# Nanobody mutants against 3-oxoadipate enol-lactonase 2

Target, 3-oxoadipate enol-lactonase 2 from Alphaproteobacteria: MKHSTSDGTVYQRNGFGPTVVLIHGLGMNRAMWQWQLPSLTKDFDVLTYDLWGHGESSNPPSRPSLRLFSNQLIGLLNEANVTTTGVVGFSIGGMIARRFTYDHPSRLSALAILNSAHDRTQKETEAVQTRADQSRESGPNAMVDAALERWFTHPFRLNNPKTIALVRGWLEANDPMVYPKIYQVFVEGNAELVEMIQSIECPTLVMTSQNDHGNTPEMTHRMADAIPGARSVILPKLMHMALAEDPDQINGHLLAFLRNALKI

Starting nanobody, numbered sequentially along the chain: QVQLQESGGGLVQPGGSLRLSCAASGFTDDGVLLSWVRQAPGEGREWVSSITGEPGESFYAKSVKGRFTIARDNVKNTLYLLMDSLKSDDTAVYYCAKLSLYSGRSFESWGQGTQVTVSS

This is the structural model for those sequences.
Amino acid sequence: MKHSTSDGTVYQRNGFGPTVVLIHGLGMNRAMWQWQLPSLTKDFDVLTYDLWGHGESSNPPSRPSLRLFSNQLIGLLNEANVTTTGVVGFSIGGMIARRFTYDHPSRLSALAILNSAHDRTQKETEAVQTRADQSRESGPNAMVDAALERWFTHPFRLNNPKTIALVRGWLEANDPMVYPKIYQVFVEGNAELVEMIQSIECPTLVMTSQNDHGNTPEMTHRMADAIPGARSVILPKLMHMALAEDPDQINGHLLAFLRNALKI
Amino acid sequence: QVQLQESGGGLVQPGGSLRLSCAASGFTDDGVLLSWVRQAPGEGREWVSSITGEPGESFYAKSVKGRFTIARDNVKNTLYLLMDSLKSDDTAVYYCAKLSLYSGRSFESWGQGTQVTVSS
Repeated sequence: MKHSTSDGTVYQRNGFGPTVVLIHGLGMNRAMWQWQLPSLTKDFDVLTYDLWGHGESSNPPSRPSLRLFSNQLIGLLNEANVTTTGVVGFSIGGMIARRFTYDHPSRLSALAILNSAHDRTQKETEAVQTRADQSRESGPNAMVDAALERWFTHPFRLNNPKTIALVRGWLEANDPMVYPKIYQVFVEGNAELVEMIQSIECPTLVMTSQNDHGNTPEMTHRMADAIPGARSVILPKLMHMALAEDPDQINGHLLAFLRNALKI
Repeated sequence: QVQLQESGGGLVQPGGSLRLSCAASGFTDDGVLLSWVRQAPGEGREWVSSITGEPGESFYAKSVKGRFTIARDNVKNTLYLLMDSLKSDDTAVYYCAKLSLYSGRSFESWGQGTQVTVSS
């Protein structure tokens, strides 16, 4: 069932049990989680929402930052009457999840970080900055074909045109006046998170795909090593959008983790 | 090209206070992240605190939150760490470090360090 908060966040709530909130990636919306919901809603009260500047949510009320998106999430949890929740974040949503954990550690019961960057090198940062600049200078639509090639394996793109068209539609719906500002958060937020994740104390899963070149297995291992008690998982042969391409693999790991961490 | 020079360490009793300073020649960019990191004898380096440029957002390790305050003076190109309620566990060499937000690496630069010793 679709709801709106007073600050313009659109969210949906499905299932029963311990609460888990899912934070989508850059340029996407809450529908990105459609391949996870059937598994998760059997055991959990699942919240999906649109980040400000995405989907049906309002534009950011001020300059975008990880702090701003952390504030969006706490406002949502308060209006939805959620005292504690597991948090699952994908890509920029994984950055937001880490920042939220720093800002509100008592509100978080478990953390899952999916396909999200950590401790980028200068070369990696320059590559992401180049894409952010392209989104500003040429508009987000100029980048969509390259994104789909990075996100899905070639066989999947050939054999699943409806899924590719769906994701393309999400990427093409982004507001060219807002999206580049949020892309800049994806570039710049990395540095502030590098050291603060040592403070994370809740059960934590860090997962990426073997062939996610922006969010590498090495980054995932380093992130898990920096977070006390965290586990890392590398999905073989998959790329950035593993959650859509092979949901059974990602869902299996995610469900096992959340059941254990939330004690069900 | 960036040179960092820490000062203000010393011997102090438990419960005491110190103010560390880090002079940072070659500041050219408000986009840098400035940090304090410490290393006790025989231990690895432990992050203490960081501060961004504008609008100067501060972050703290759990072990020091509420006791330490980080501050940045962009006019003097100086980073400070005000340490209150010092404990024996705070004994370490304290380093300041610079990390460009553009590069995203773990700390790019280190100073020579300043010793803080907390003992009765």

None of these binders has been made or tested; all structures and outcomes are predictions.

## Threonine in place of Tyr102

What does threonine do in place of the binder's Tyr102, in CDR3? Predicted affinity rises, and this mutant becomes the parent sequence. Tyrosine rests against the target's Glu126, whereas threonine meets its Glu188, suggesting that a compact side chain fits more easily here.

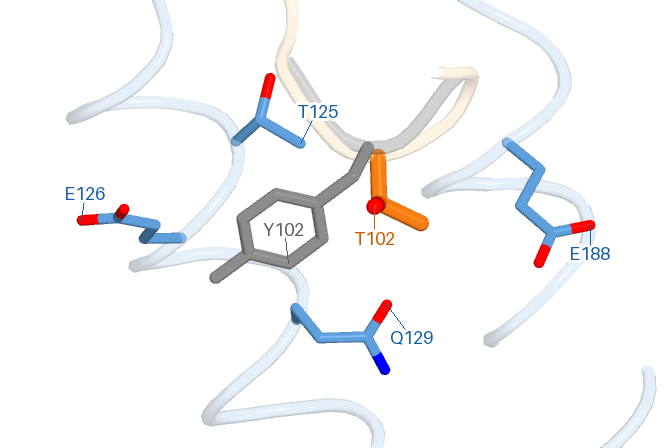
Threonine (orange) in place of binder Tyr102 (gray), with target Thr125, Glu126, Gln129 and Glu188 (blue). The close-ups each come from a single predicted structure, whose polar contacts are dashed; the discussion ignores those that don't recur across predictions.

## Aspartate in place of Phe59

How does aspartate fare in place of Phe59, in CDR2? The calculation strongly disfavors it and finds no reliable binding position. The parent's ring lies against target Arg99, Tyr102 and Met196, a surface that a short, charged group probably cannot cover.

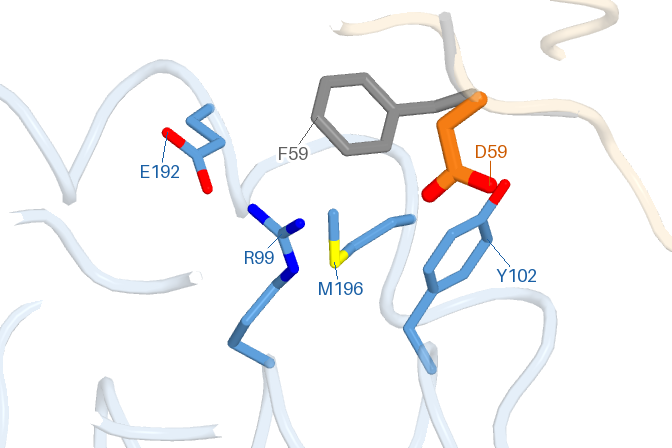
Aspartate in place of Phe59, overlaid on the parent's pose, with target Arg99, Tyr102, Glu192 and Met196.

## Leucine in place of Phe107

What follows from leucine in place of Phe107, in CDR3? The replacement is favored by the calculation and carried forward. Phenylalanine touches target Glu195, while leucine has no consistent partner in this mutant, so the contacts leave the gain unexplained.

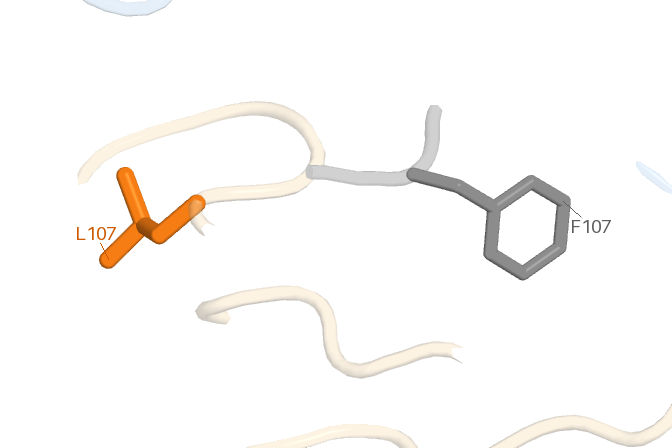
Leucine in place of Phe107, with the parent overlaid on the mutant's pose.

## Lysine in place of Arg105

Can lysine serve in place of Arg105, in CDR3? Predicted affinity falls sharply, and the binder's placement becomes uncertain. Arginine forms a salt bridge with target Asp119. Lysine keeps the charge, so arginine's reach and flat, hydrogen-bonding guanidinium group probably matter too.

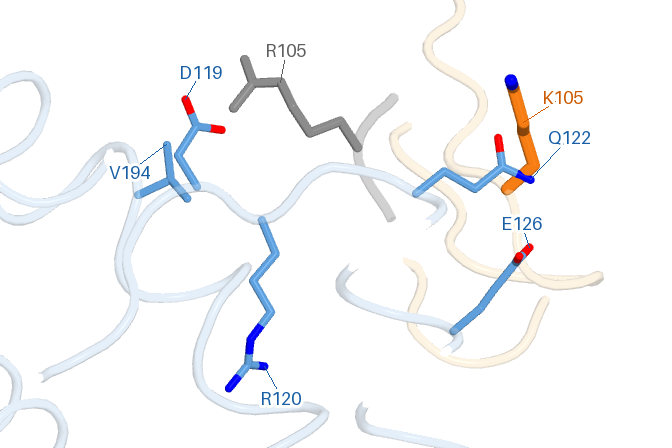
Lysine in place of Arg105, overlaid on the parent's pose, with target Asp119, Arg120, Gln122 and Val194.

## Phenylalanine in place of Leu101

What happens with phenylalanine in place of Leu101, in CDR3? The calculation heavily disfavors this mutant and yields no convincing complex. Leucine sits against target Glu188, where a broader, rigid ring may not fit.

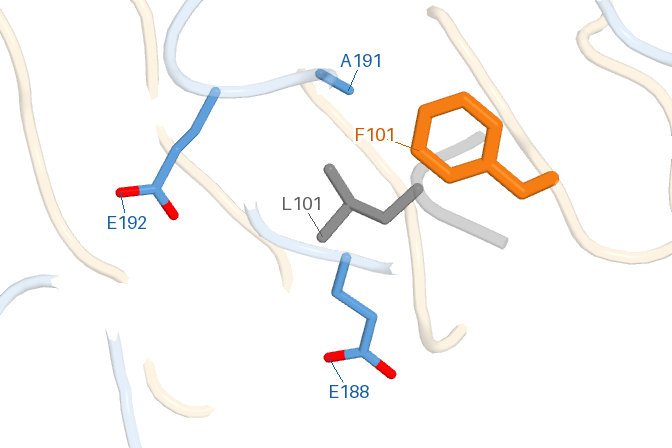
Phenylalanine in place of Leu101, overlaid on the parent's pose, with target Glu188, Ala191 and Glu192.

## Phenylalanine in place of Arg105

And phenylalanine in place of the binder's Arg105? There is a large fall in predicted affinity, with no dependable binding position. An uncharged ring cannot reproduce the salt bridge to target Asp119.

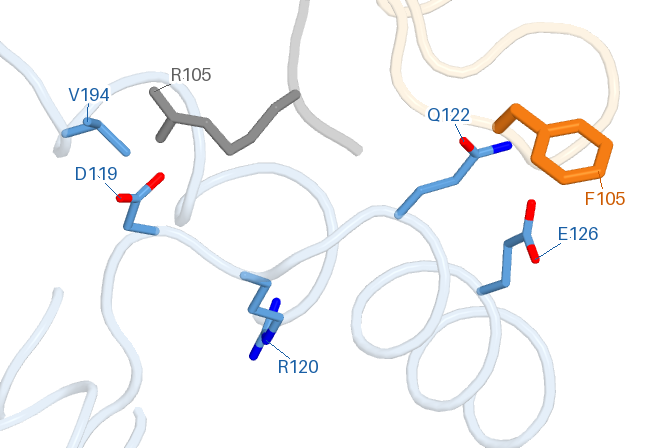
Phenylalanine in place of Arg105, overlaid on the parent's pose, with target Asp119, Arg120, Gln122 and Val194.

## Asparagine in place of Thr102

How does the binder respond to asparagine in place of its Thr102? Predicted affinity falls steeply. Threonine rests on target Glu188, but asparagine only grazes target Gln122 and Thr125. Binder Glu57 and Leu101 also lose their packing against target Arg67 and Glu188, respectively. Threonine's small, branched shape may seat the loop better than either asparagine or tyrosine.

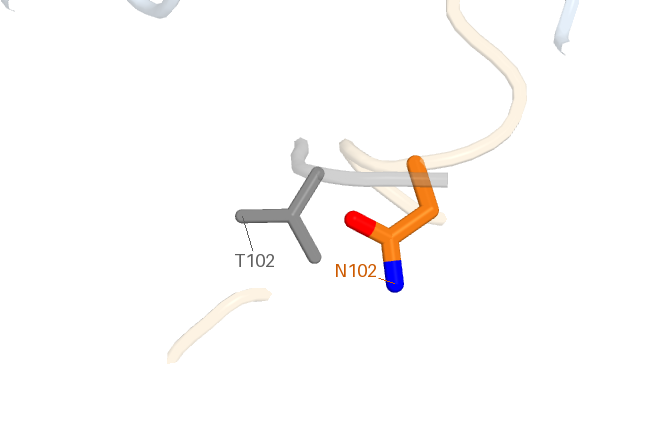
Asparagine in place of Thr102, with the parent overlaid on the mutant's pose.

## Lysine in place of Phe59

What does lysine do in place of Phe59, in CDR2? It is strongly disfavored by the calculation, which cannot place the binder reliably. The ring it replaces contacts target Arg99, Tyr102, Glu192 and Met196. Both charges fare badly here, suggesting that this patch needs a broad nonpolar face.

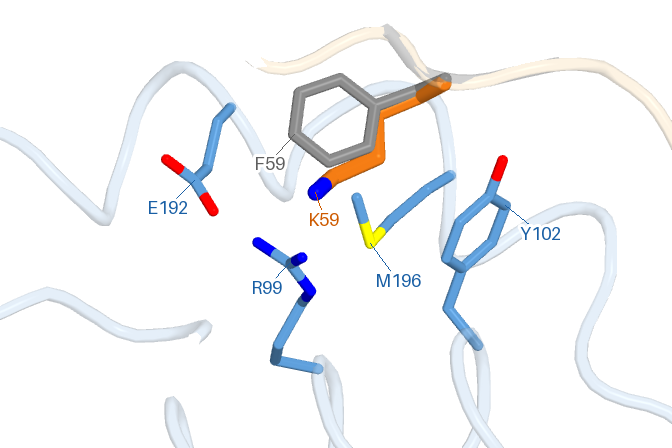
Lysine in place of Phe59, overlaid on the parent's pose, with target Arg99, Tyr102, Glu192 and Met196.

## Aspartate in place of Arg105

What comes of aspartate in place of the binder's Arg105? Predicted affinity falls far below that of the parent sequence. The salt bridge to target Asp119 disappears, and the binder docks differently, its aspartate just brushing target Arg231. In the old position, two negative charges would probably repel.

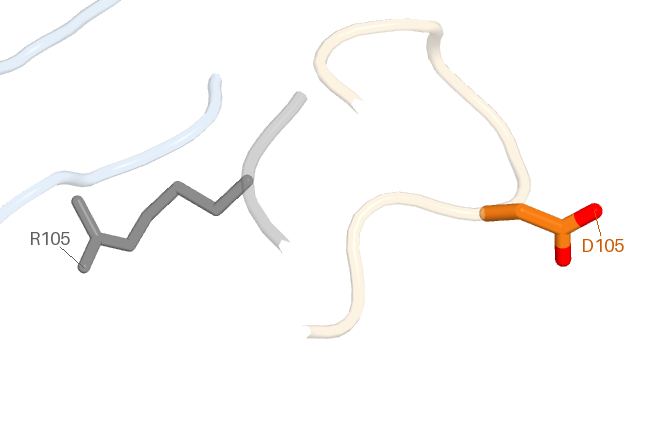
Aspartate in place of Arg105, with the parent overlaid on the mutant's pose.

## Aspartate in place of Glu57

How does aspartate fare in place of Glu57, in CDR2? Predicted affinity rises sharply, and the replacement joins the parent sequence. Both acids form salt bridges with target Arg67 and Arg99, and both lie near the like charge of target Glu192. The new contact is elsewhere, between binder Leu33 and that same glutamate. Being one carbon shorter, aspartate may draw the surfaces closer while preserving the charge pairing.

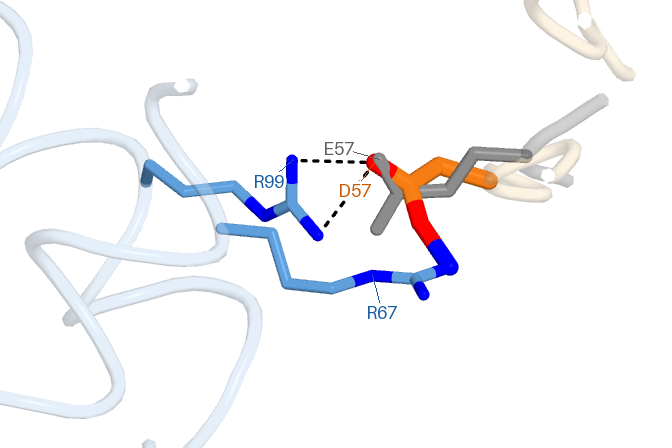
Aspartate in place of Glu57, with target Arg67 and Arg99.

## Proline in place of Gly104

What is the effect of proline in place of Gly104, in CDR3? The calculation disfavors it by a wide margin. Glycine lightly touches target Arg120, Gln122 and Thr125. In the mutant the binder shifts, proline skims target Ala230 and Arg231, and binder Leu33 leaves target Glu192. Proline's ring may forbid a backbone shape that glycine allows.

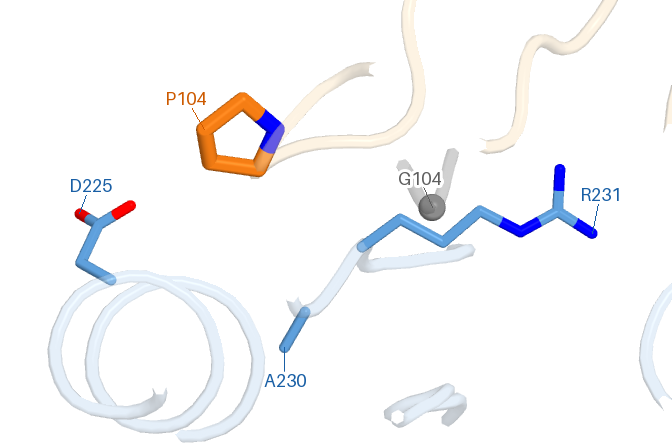
Proline in place of Gly104, with the parent overlaid on the mutant's pose beside target Asp225, Ala230 and Arg231.

## Asparagine in place of Leu101

Can asparagine serve in place of the binder's Leu101? Predicted affinity falls. Leucine's packing against target Glu188 gives way to faint contact with target Thr125 and Ala191. Binder Arg105 settles against target Asp119 but also nears the like charge of target Arg222. Together with the phenylalanine result, this suggests that both leucine's shape and its nonpolar character count.

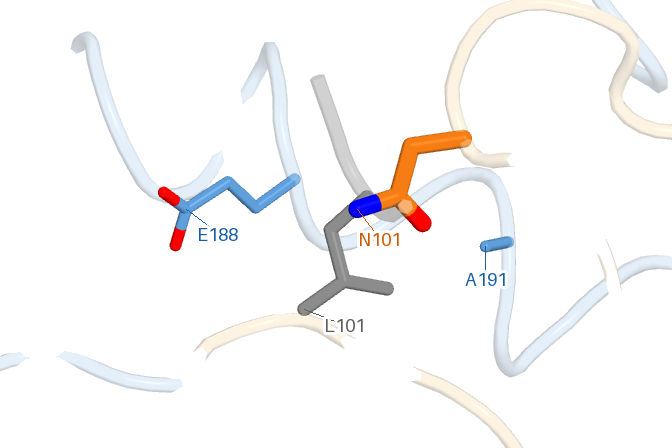
Asparagine in place of Leu101, with target Glu188 and Ala191.

## Tyrosine in place of Glu54

What happens with tyrosine in place of Glu54, in CDR2? The calculation favors this mutant, which becomes the parent sequence. Glutamate has no lasting partner, whereas tyrosine lies along target Arg63 and hydrogen-bonds to its backbone, plausibly adding an anchor. Binder Thr52 also gains contact with target Glu192, and binder Asp57 no longer sits close to that negative charge.

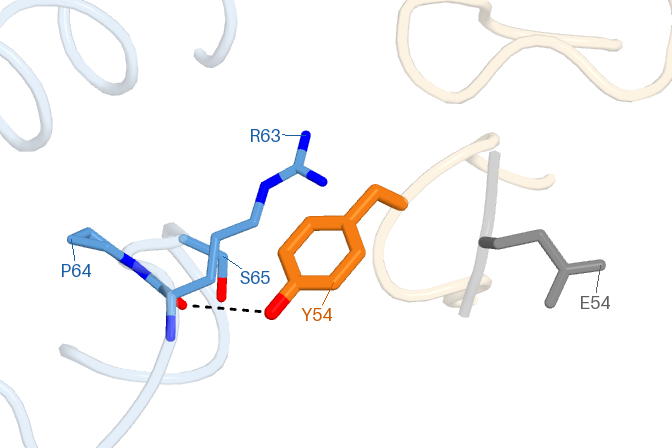
Tyrosine in place of Glu54, with target Arg63, Pro64 and Ser65.

## Tyrosine in place of Arg105

And tyrosine in place of the binder's Arg105? Predicted affinity falls a long way. In this parent, arginine forms salt bridges with target Asp119 and Glu195 and leans on target Val194. The mutant docks differently, with tyrosine against target Asp7. A neutral ring presumably cannot hold the acidic pair.

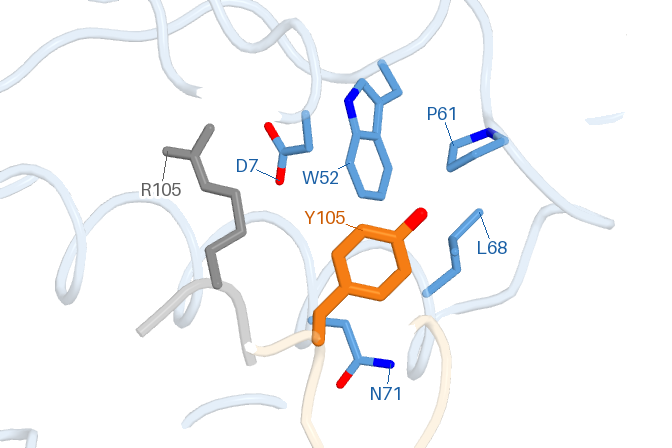
Tyrosine in place of Arg105, with the parent overlaid on the mutant's pose beside target Asp7, Trp52 and Pro61.

## Arginine in place of Ser58

What follows from arginine in place of Ser58, in CDR2? Predicted affinity holds about level, and serine stays. Either side chain only grazes the target's Tyr102, which may explain the tolerance. Binder Asp57 moves back near target Glu192 without an evident net cost.

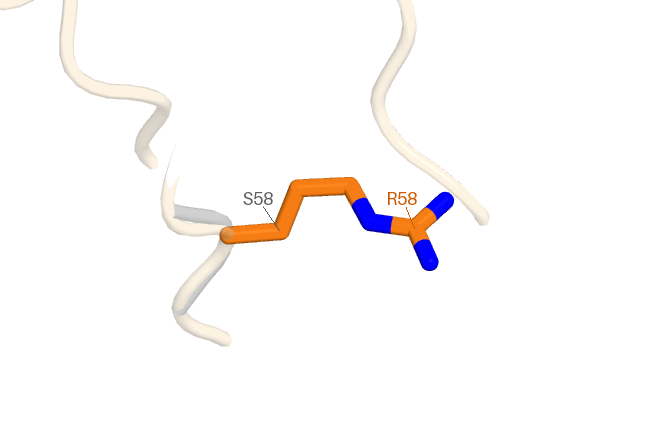
Arginine in place of the binder's Ser58.

## Glutamine in place of Asp30

What does glutamine do in place of Asp30, in CDR1? Predicted affinity is essentially unchanged, so the parent sequence stands. A hydrogen bond to target Arg63 replaces the salt bridge and may compensate for it. Elsewhere, binder Arg105 loses its bridge to target Asp119 and meets target Gln122, which binder Leu107 lets go.

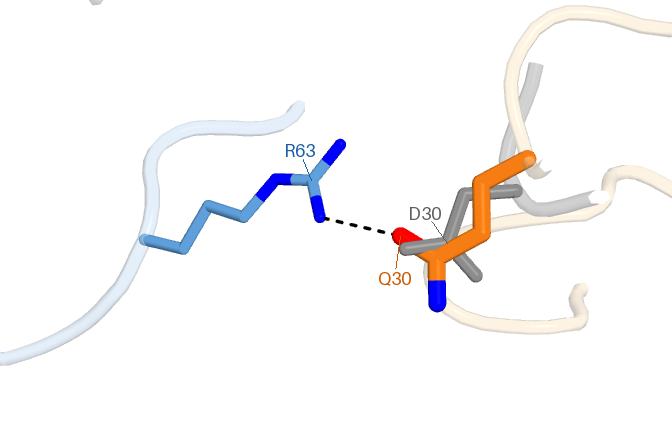
Glutamine in place of Asp30, with target Arg63.

## The resulting sequence and what the target wants

The best design carries tyrosine in place of Glu54, aspartate in place of Glu57, threonine in place of Tyr102 and leucine in place of Phe107. The calculation strongly favors it over the start and models its interface with confidence.

Its sequence: QVQLQESGGGLVQPGGSLRLSCAASGFTDDGVLLSWVRQAPGEGREWVSSITGYPGDSFYAKSVKGRFTIARDNVKNTLYLLMDSLKSDDTAVYYCAKLSLTSGRSLESWGQGTQVTVSS

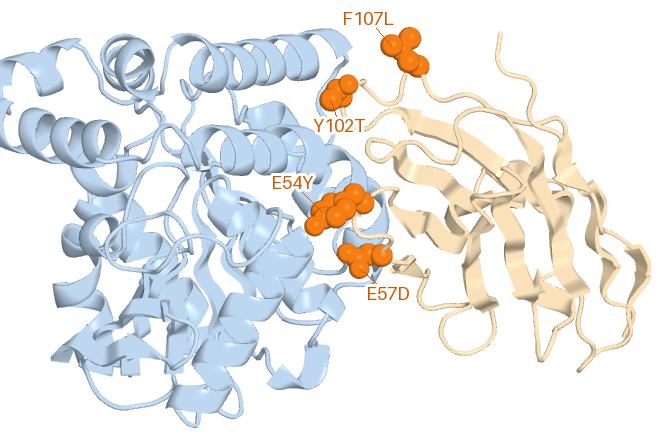
The whole final complex, with the target pale blue, the binder pale orange and side chains that differ from the start as orange spheres.

In CDR2, the predictions favor a short acid at 57 for target Arg67 and Arg99, and a nonpolar ring at 59 against target Arg99, Tyr102, Glu192 and Met196. They also favor tyrosine at 54, offering target Arg63 both a ring and a hydrogen bond.

In CDR3, they favor arginine at 105 facing target Asp119 and Glu195, a medium-sized nonpolar residue at 101 against target Glu188, and flexible glycine over proline at 104. Threonine at 102 and leucine at 107 are preferred to the starting aromatics, and in the final model they touch target Gln129 and Gln122, respectively.

The framework also makes contacts, though no mutant probes them: Trp47 with target Glu195 and Met196, Tyr60 with target Tyr102, and Lys62 with target Glu201.

Binder positions 30 and 58 tolerate the replacements tried. The predictions argue against either charge at 59, phenylalanine or asparagine at 101, asparagine at 102, and every replacement tried at 105, even lysine.